Student: The target is the bacterial acetyltransferase YpeA: MEKKVDIQYRMAELTDLEEITALVRQAALEMSCRGIDQWDELYPIREDFEQDIRRGQMTVGTLAGRAAVIYTINGACDPEYEGAAWKYPDKSCCILHRLCVNPLFQNRGIARQTMEHLERENAAKGVEAIRLDVFSRNPSALKLYRNCGFEKVGTVRWRKGLFYLMEKYLTNQ

The starting antibody Fv is: VH: QVQLVQSGAEVKKPGASVKVSCKAFGYTFLASEIHWVRQAPGQGLEWVGWIIANSGKKNYAQKFQGRVTMTRDTSISTAYMELSRLRSDDTAVYYCARDDDDTGVIGIWGQGTMVTVSS VL: DIQMTQSPSSVSASVGDRVTIACRASESIGMYLNWYQQRPGKAPQLLIYAADSLQSGVPSRFSGSGSGTDFTLTINSLQPEDFATYYCQQDDDQRFTFGGGTKLEIK

Computed backbone of the complex, before any changes:
């Protein structure tokens, strides 16, 4: 019997902004120490998080009163998404952005549990597919999405290198 | 299983062109980036360029600009590299390769195609 | 294009030896450096990616290190199957480059 971590998910608020900014900066630093230079001084920045919060698009998961994970869900994507081999082009979809686990809570299965939560929540809203981009040189993220059932459907080269476009159909019963 | 299968060996005269094919099996071709790498007899590996299968966007090593054209046919999951105005020092084994899904780097190679340019 | 310089160009060693191969980039490439092994008559095979990460199925006697411009591949306790040519390759730039190769010969 697998034990779930007791995470409370809620919409992020502006009072969370300082904690979220610090969480992401620490995660970016840890990735950089491992040679994963996906996130830097130019992206993502405090203003990106503030905008996500003000638009009501960012979720925070808390554990023992601290931010343990964040993510953003919306309909926004870069133009390069148009060229992917989407398997579900006529289905309603949402885009997952900026999934980030607080380094203080790593190795507790929080990322996988959060994916299960956001998939279930969006399926309940009638969303039929989730799409995302992931840095191809971030092996932890690639393994996470593959193990969650996402399939690689395209590639894009952006400033930091090669990114994979991935998609999952949500009504798997 | 994921596999790249290349066309057979070619013998060409100087000044001619050669077009090598690379057919993908066991994965979604449109989701990959195809690289071409050559190796002259007894020499090292030399990167020629890449093509993104879904968009057709490409980039070539500076040395090959103006002589190489990379294309793909998405309906048959096949990438192509054409090298024109051949000369004897273009004699090499030409490999196609793709990005490895787990690492994002070149990791899956075709068997190679020997191209011999001789008069 | 970024120039990749390998040294030595060849090395002779005995089974059980420790062998070190160097690779230098003409400009900083962070950790975007990969190592390939090529056995005679075969396509290259990935050994190390991201400077120090071991590809699945590669023996633990292989290791990589370095960042920026200076990188090293180390083979501990050389085995007969390690007789091959080794190439570094950068993928920091949009245009990739390989090093000139290091041929490892068994004495």
């Amino acid at each position: 019997m697998e034990k779930k971590v007791d995470i409370q998910y809620r919409m992020a608020e502006l009072t969370d902004l300082e904690e979220i900014t610090a969480l992401v900066r620490q995660a970016a630093l840890e990735m950089s120490c491992r040679g994963i230079d996906q996130w830097d001084e130019l992206y993502p920045i405090r203003e990106d998080f503030e905008q996500d919060i003000r638009r009501g698009q960012m979720t925070v998961g808390t554990l023992a009163g601290r931010a343990a994970v964040i993510y953003t869900i919306n309909g926004a994507c870069d133009p390069e998404y148009e060229g992917a081999a989407w398997k579900y082009p006529d289905k309603s979809c949402c885009i997952l952005h900026r999934l980030c686990v607080n380094p203080l809570f790593q190795n507790r299965g929080i990322a996988r549990q959060t994916m299960e939560h956001l998939e279930r929540e969006n399926a309940a809203k009638g969303v039929e597919a989730i799409r995302l981009d992931v840095f191809s040189r971030n092996p932890s993220a690639l393994k996470l999405y593959r193990n969650c059932g996402f399939e690689k459907v395209g590639t894009v080269r952006w400033r930091k290198g090669l990114f994979y476009l991935m998609e999952k159909y949500l009504t798997n019963q | 299983q994921v596999q790249l299968v290349q066309s057979g060996a070619e013998v060409k005269k100087p000044g001619a062109s050669v077009k090598v094919s690379c057919k993908a099996f066991g994965y979604t071709f449109l989701a990959s980036e195809i690289h071409w790498v050559r190796q002259a007899p007894g020499q090292g590996l030399e990167w020629v360029g890449w093509i993104i299968a879904n968009s057709g966007k490409k980039n070539y090593a500076q040395k090959f600009q103006g002589r190489v054209t990379m294309t793909r046919d998405t309906s048959i999951s096949t990438a192509y590299m054409e090298l024109s105005r051949l000369r004897s020092d273009d004699t090499a084994v030409y490999y196609c390769a793709r990005d490895d899904d787990d690492t994002g780097v070149i990791g899956i190679w075709g068997q190679g195609t020997m191209v011999t340019v001789s008069s | 294009d970024i120039q990749m310089t390998q040294s030595p160009s060849s090395v002779s060693a005995s089974v059980g030896d420790r062998v070190t191969i160097a690779c230098r980039a003409s400009e900083s490439i962070g950790m975007y450096l990969n190592w390939y092994q090529q056995r005679p008559g075969k396509a290259p095979q990935l050994l190390i990616y991201a400077a120090d990460s071991l590809q699945s199925g590669v023996p633990s006697r292989f290791s990589g290190s370095g960042s920026g411009t200076d990188f090293t591949l180390t083979i501990n306790s050389l085995q007969p199957e390690d007789f091959a040519t080794y190439y570094c390759q950068q993928d920091d730039d949009q245009r990739f480059t390989f090093g000139g190769g290091t041929k490892l010969e068994i004495k």

All structures and binding effects discussed here are computed, not measured.

Numbering each chain sequentially, the first mutant changes heavy-chain asparagine 54 to leucine and valine 105 to tyrosine. What happens?

Tutor: Heavy-chain Asn54 rests against target Gly83, while Val105 grazes target Arg137. The mutant scores below the starting design. It has no reliably predicted placement, and neither replacement can be blamed individually.

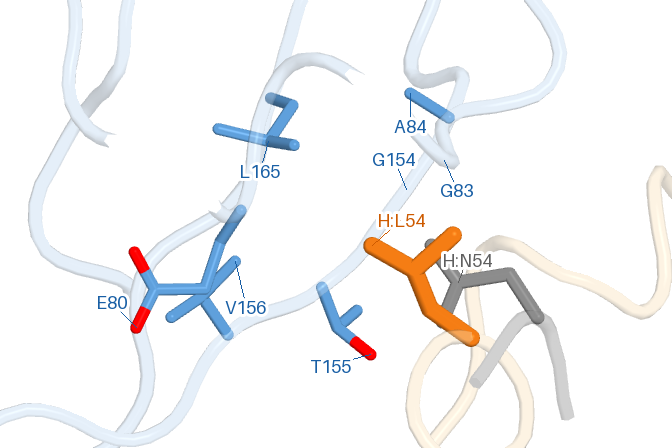
Heavy-chain asparagine 54 to leucine near target Gly83 and Thr155, with the old side chain gray, the new orange and target residues blue. In every panel, a dashed line is a polar contact in that particular model; the discussion ignores those that don't recur across predictions.

Student: What about heavy-chain alanine 31 to valine alone?

Tutor: The alanine nestles against target Lys152 and Val153, with a backbone hydrogen bond to the lysine. Valine is predicted to be damaging. Its contacts are uncertain, but a branched side chain may crowd this close approach.

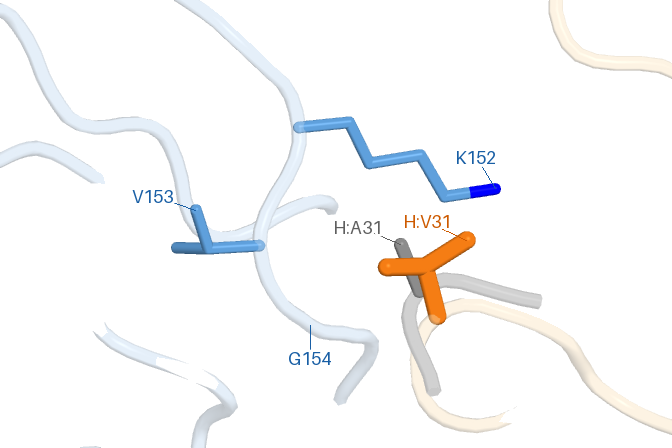
Heavy-chain alanine 31 to valine beside target Lys152 and Val153.

Student: And heavy-chain asparagine 54 to arginine with glycine 104 to proline?

Tutor: The asparagine meets target Gly83, and the glycine brushes target Ser136, Leu162 and Tyr164. The calculation strongly disfavors the pair, yielding no dependable structure. Proline might distort its loop, though arginine could also contribute.

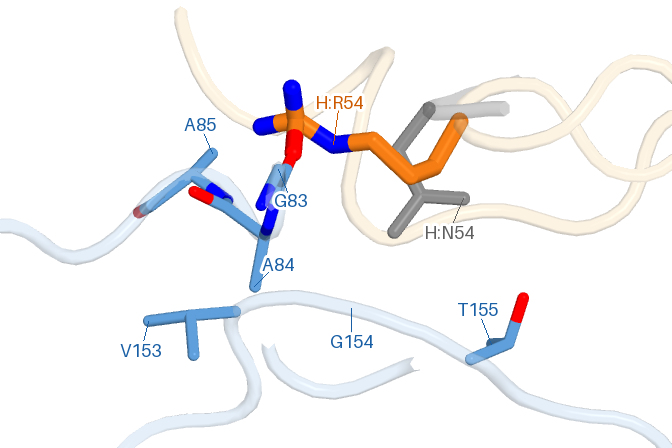
Heavy-chain asparagine 54 to arginine near target Gly83 and Ala84.

Student: How do heavy-chain serine 32 to methionine and glutamate 33 to aspartate fare with light-chain phenylalanine 96 to isoleucine?

Tutor: The serine skims target Lys152 and Thr155. The glutamate touches target Leu162 and forms a salt bridge with target Arg157, which the phenylalanine also contacts. The combination is predicted to be tolerated, scoring about level, and is not kept.

Methionine now lies against target Lys152 and Tyr164, and aspartate retains the bridge while hydrogen-bonding to target Thr155. However, isoleucine makes no steady contact, and heavy-chain Ala31 loses its hold on target Lys152. Gains and losses plausibly cancel.

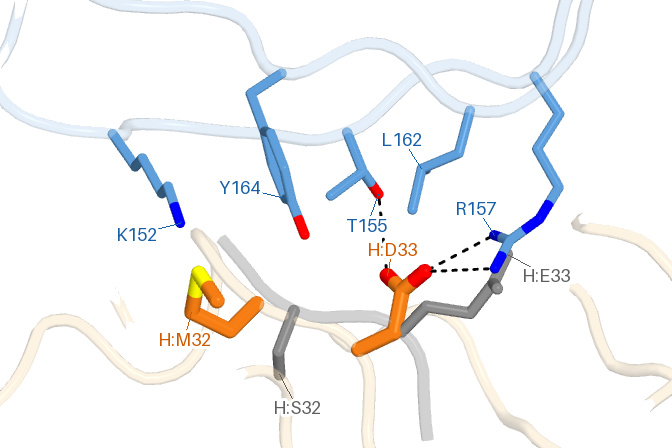
Heavy-chain serine 32 to methionine and glutamate 33 to aspartate near target Lys152, Thr155 and Arg157.

Student: What about heavy-chain glycine 104 to arginine and valine 105 to threonine?

Tutor: The glycine lightly touches target Ser136, Leu162 and Tyr164, and the valine target Arg137. This mutant scores far below the starting design and cannot be placed with confidence. Arginine may be too bulky here, or repelled by the target's nearby arginines.

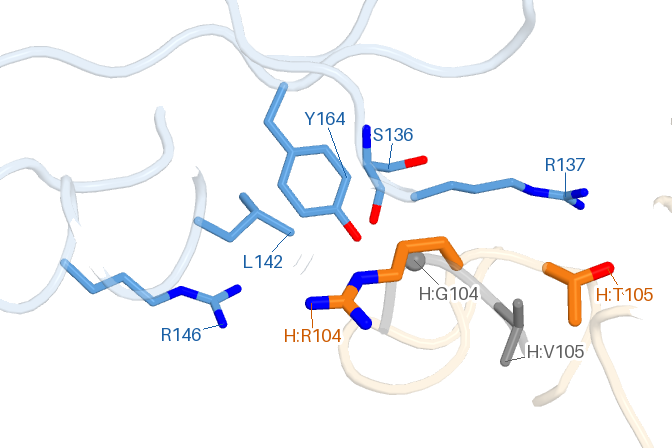
Heavy-chain glycine 104 to arginine and valine 105 to threonine near target Arg137 and Arg146.

Student: And heavy-chain aspartate 101 to tyrosine with threonine 103 to valine?

Tutor: The aspartate forms a salt bridge with target Lys152, while the threonine grazes target Ser136 and Arg137. The mutant is less likely to bind, by the model. Its geometry is unresolved, but losing that charge pair is a plausible cost.

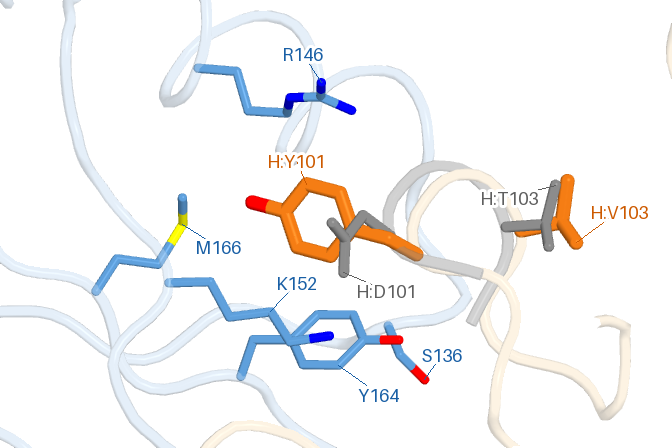
Heavy-chain aspartate 101 to tyrosine and threonine 103 to valine near target Lys152 and Ser136.

Student: Suppose heavy-chain aspartate 102 to glutamate accompanies light-chain methionine 31 to leucine and tyrosine 32 to leucine?

Tutor: The aspartate pairs with target Arg146, the methionine leans on target Gly35, and the tyrosine lies against target Arg137. These replacements are predicted to be very damaging, and no trustworthy complex emerges. Glutamate preserves the charge, so its extra length or altered light-chain packing may be responsible.

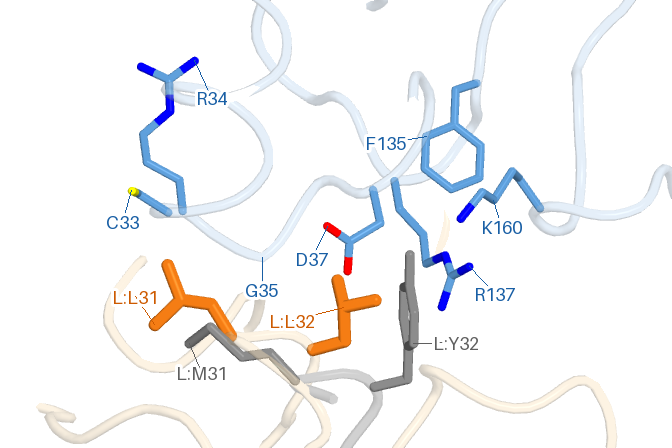
Light-chain methionine 31 to leucine and tyrosine 32 to leucine near target Gly35 and Arg137.

Student: What if light-chain tyrosine 32 to leucine comes instead with heavy-chain aspartate 99 to asparagine and valine 105 to alanine?

Tutor: The aspartate has a salt bridge to target Lys152 and a hydrogen bond to target Tyr164. The tyrosine and, faintly, the valine contact target Arg137. This set is heavily disfavored by the calculation, with no clear placement. The recurring leucine is a suspect, though it is not isolated.

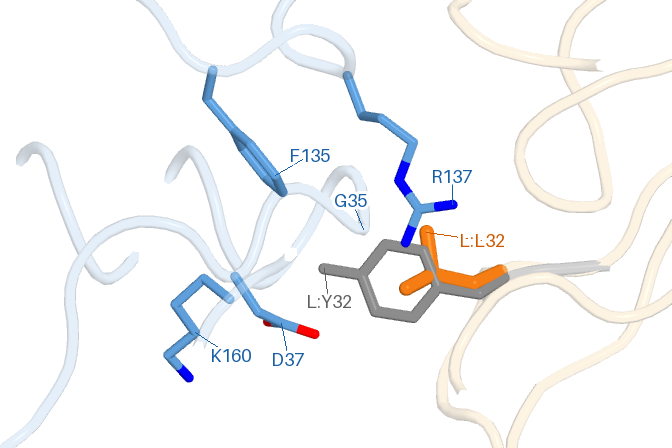
Light-chain tyrosine 32 to leucine, overlaid on the earlier design's pose, near target Asp37 and Arg137.

Student: How about heavy-chain threonine 103 to asparagine, with light-chain methionine 31 to asparagine and tyrosine 32 to arginine?

Tutor: The threonine skims target Ser136 and Arg137, the methionine meets target Gly35, and the tyrosine meets target Arg137. This mutant scores above the start and becomes the best design so far.

Both asparagines make only glancing contacts. Light-chain Arg32 sits against target Arg137 despite their like charges, and light-chain Asp91 loses its salt bridge there. Heavy-chain Gly104 gains a backbone hydrogen bond to target Tyr164, which may help, but the contacts do not readily explain the improvement.

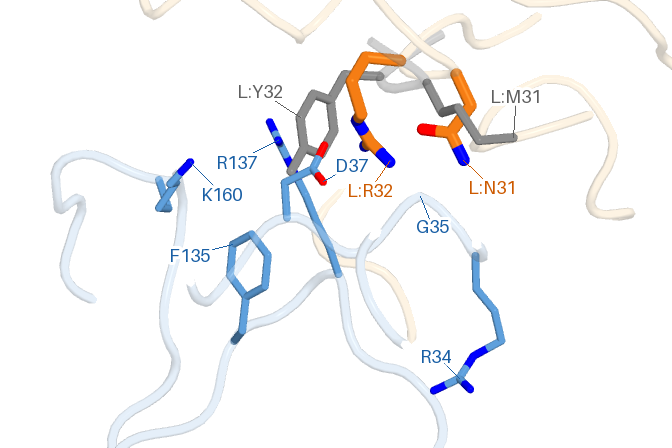
Light-chain methionine 31 to asparagine and tyrosine 32 to arginine near target Gly35, Asp37 and Arg137.

Student: Building on that, what does heavy-chain aspartate 99 to threonine do?

Tutor: The aspartate bonds with target Lys152 and Tyr164 and touches target Leu162. Threonine is predicted to be advantageous and is carried forward.

It retains only the contact with target Leu162. Meanwhile, heavy-chain Asp101 gains a backbone hydrogen bond to target Tyr164, and light-chain Asn31 bonds to the backbone of target Gly35. Since heavy-chain Asp101 already pairs with target Lys152, another acid may be unnecessary, and a neutral residue could ease repulsion within this aspartate-rich loop.

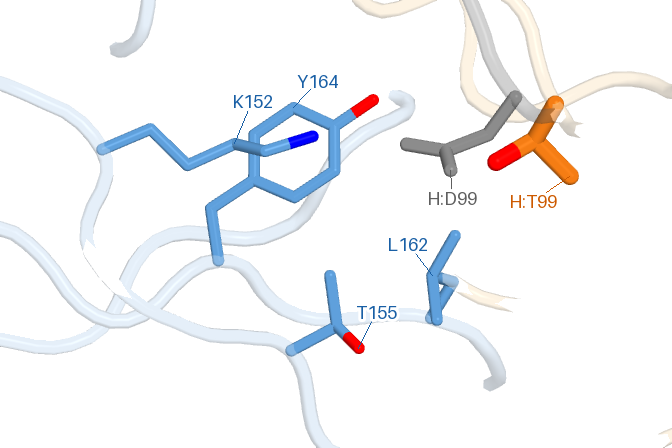
Heavy-chain aspartate 99 to threonine near target Lys152, Leu162 and Tyr164.

Student: What about heavy-chain alanine 31 to glutamate, glutamate 33 to tryptophan and valine 105 to aspartate?

Tutor: The alanine fits against target Lys152 and Val153, and the glutamate bridges to target Arg137's fellow basic residue Arg157, while the valine brushes target Arg137 itself. By the model, this mutant is much less likely to bind. Its arrangement is uncertain, but crowding at heavy-chain position 31 and removing the acid at 33 could both hurt.

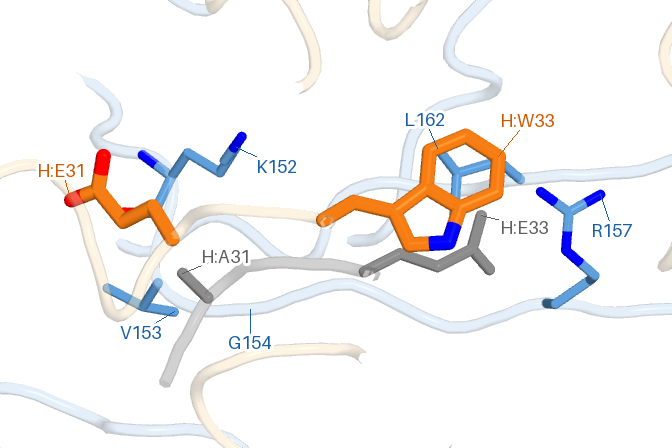
Heavy-chain alanine 31 to glutamate and glutamate 33 to tryptophan near target Lys152 and Arg157.

Student: And heavy-chain alanine 31 to valine and serine 32 to leucine, plus light-chain asparagine 31 to serine?

Tutor: The alanine has its backbone bond to target Lys152, the serine grazes target Thr155, and the asparagine bonds to target Gly35. The result scores below the best design so far. Valine still touches target Lys152 and Val153, but both hydrogen bonds disappear and leucine adds little. That fits a preference for alanine at heavy-chain position 31.

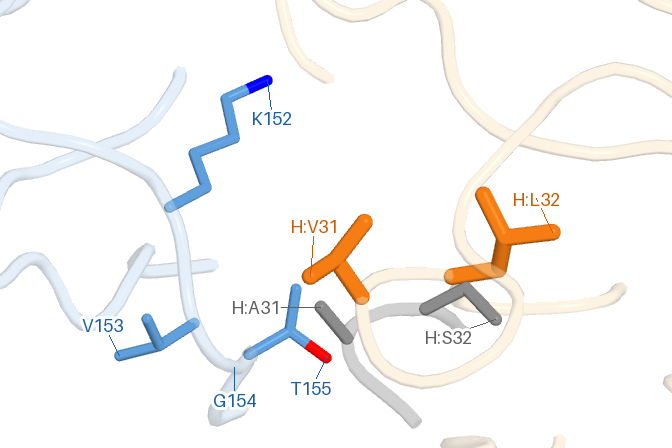
Heavy-chain alanine 31 to valine and serine 32 to leucine near target Lys152 and Thr155.

Student: What does heavy-chain aspartate 101 to threonine do alone?

Tutor: This aspartate makes a salt bridge with target Lys152 and backbone hydrogen bonds to target Arg146 and Tyr164. The replacement is predicted to be severely damaging. Threonine merely skims those residues, suggesting that the acid both attracts the lysine and positions the loop.

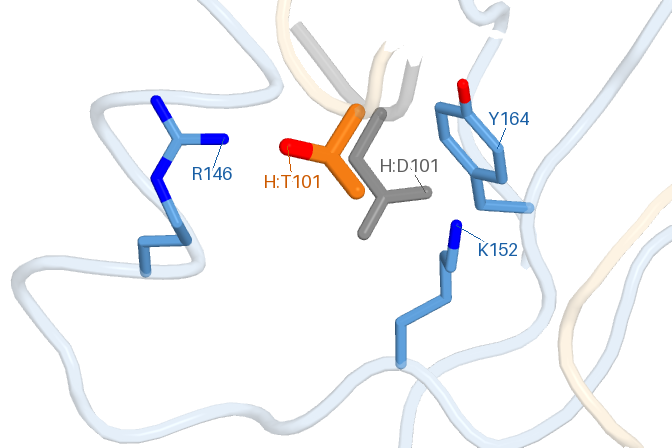
Heavy-chain aspartate 101 to threonine near target Arg146, Lys152 and Tyr164.

Student: How about heavy-chain arginine 98 to isoleucine, asparagine 103 to leucine and glycine 104 to threonine?

Tutor: The arginine lies near the like-charged target Lys152, and the other two make faint contacts around target Ser136. The calculation strongly disfavors this mutant and leaves its placement unsettled. Any relief of repulsion may be outweighed by losing glycine's small size and flexibility.

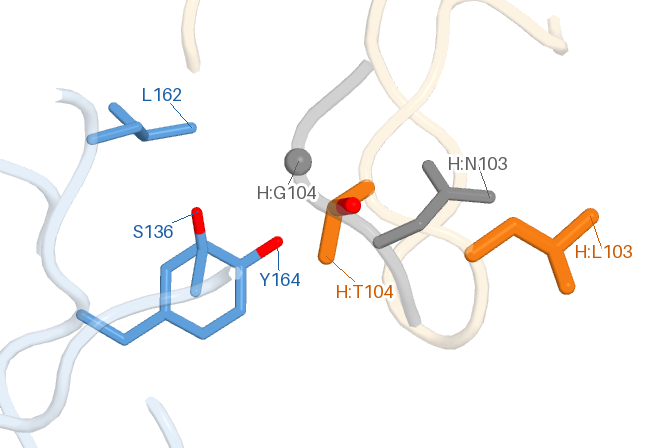
Heavy-chain asparagine 103 to leucine and glycine 104 to threonine near target Ser136 and Tyr164.

Student: And heavy-chain tryptophan 50 to tyrosine, isoleucine 52 to threonine and valine 105 to lysine?

Tutor: The tryptophan presses against target Arg157, the isoleucine grazes target Thr155 and Arg157, and the valine brushes target Arg137. This mutant scores far below the best design so far, without a reliable structure. Smaller side chains may support target Arg157 poorly, and lysine could repel target Arg137.

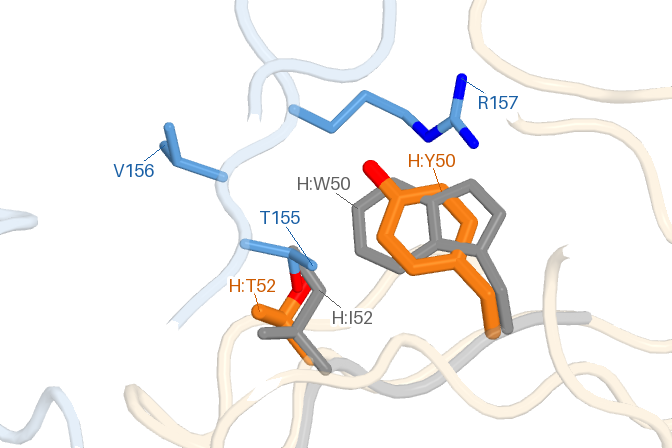
Heavy-chain tryptophan 50 to tyrosine and isoleucine 52 to threonine near target Thr155 and Arg157.

Student: What about heavy-chain leucine 30 to arginine and alanine 53 to isoleucine?

Tutor: The leucine rests on target Ala85, while the binder's alanine has no steady contact. The pair is favored by the calculation and kept. Arginine still meets target Ala85 and isoleucine finds no lasting partner, so the contacts leave this gain unexplained.

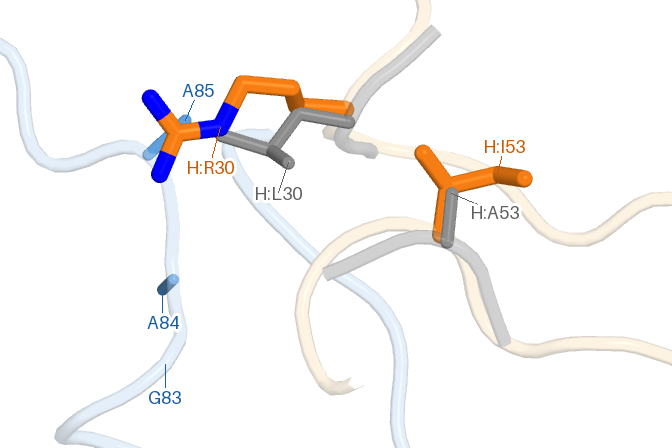
Heavy-chain leucine 30 to arginine and alanine 53 to isoleucine near target Gly83, Ala84 and Ala85.

Student: Which design is best overall?

Tutor: That one, which scores far above the start. It carries heavy-chain Arg30, Ile53, Thr99 and Asn103, with light-chain Asn31 and Arg32: VH: QVQLVQSGAEVKKPGASVKVSCKAFGYTFRASEIHWVRQAPGQGLEWVGWIIINSGKKNYAQKFQGRVTMTRDTSISTAYMELSRLRSDDTAVYYCARTDDDNGVIGIWGQGTMVTVSS VL: DIQMTQSPSSVSASVGDRVTIACRASESIGNRLNWYQQRPGKAPQLLIYAADSLQSGVPSRFSGSGSGTDFTLTINSLQPEDFATYYCQQDDDQRFTFGGGTKLEIK

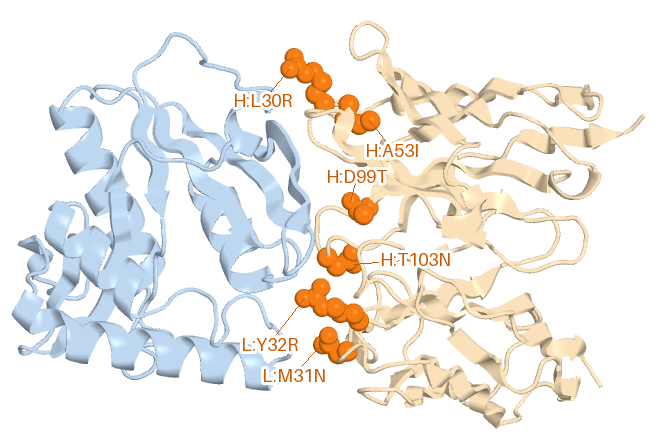
The final complex, with the target pale blue, the binder pale orange and changed side chains as orange spheres.

Student: So what does this target want from a binder?

Tutor: The predictions favor well-placed acids facing its basic residues. In the confidently modelled final interface, heavy-chain Asp101, Asp102 and Glu33 pair with target Lys152, Arg146 and Arg157 respectively, and light-chain Asp91 with target Arg137. The evidence is clearest for heavy-chain Asp101, whereas nearby position 99 prefers neutral threonine against target Leu162.

Aromatic and hydrophobic side chains, heavy-chain Trp50 and Ile52 and light-chain Phe96, surround target Arg157. Polar residues suit light-chain positions 31 and 32, where asparagine bonds to target Gly35, and arginine pairs with target Asp37 and bonds to the backbone of target Lys160.

The predictions also favor keeping heavy-chain Ala31 and Gly104 small. Avoid enlarging them, removing the acid at heavy-chain 101, or placing leucine at light-chain 32, remembering that the glycine and leucine warnings rest only on combined replacements.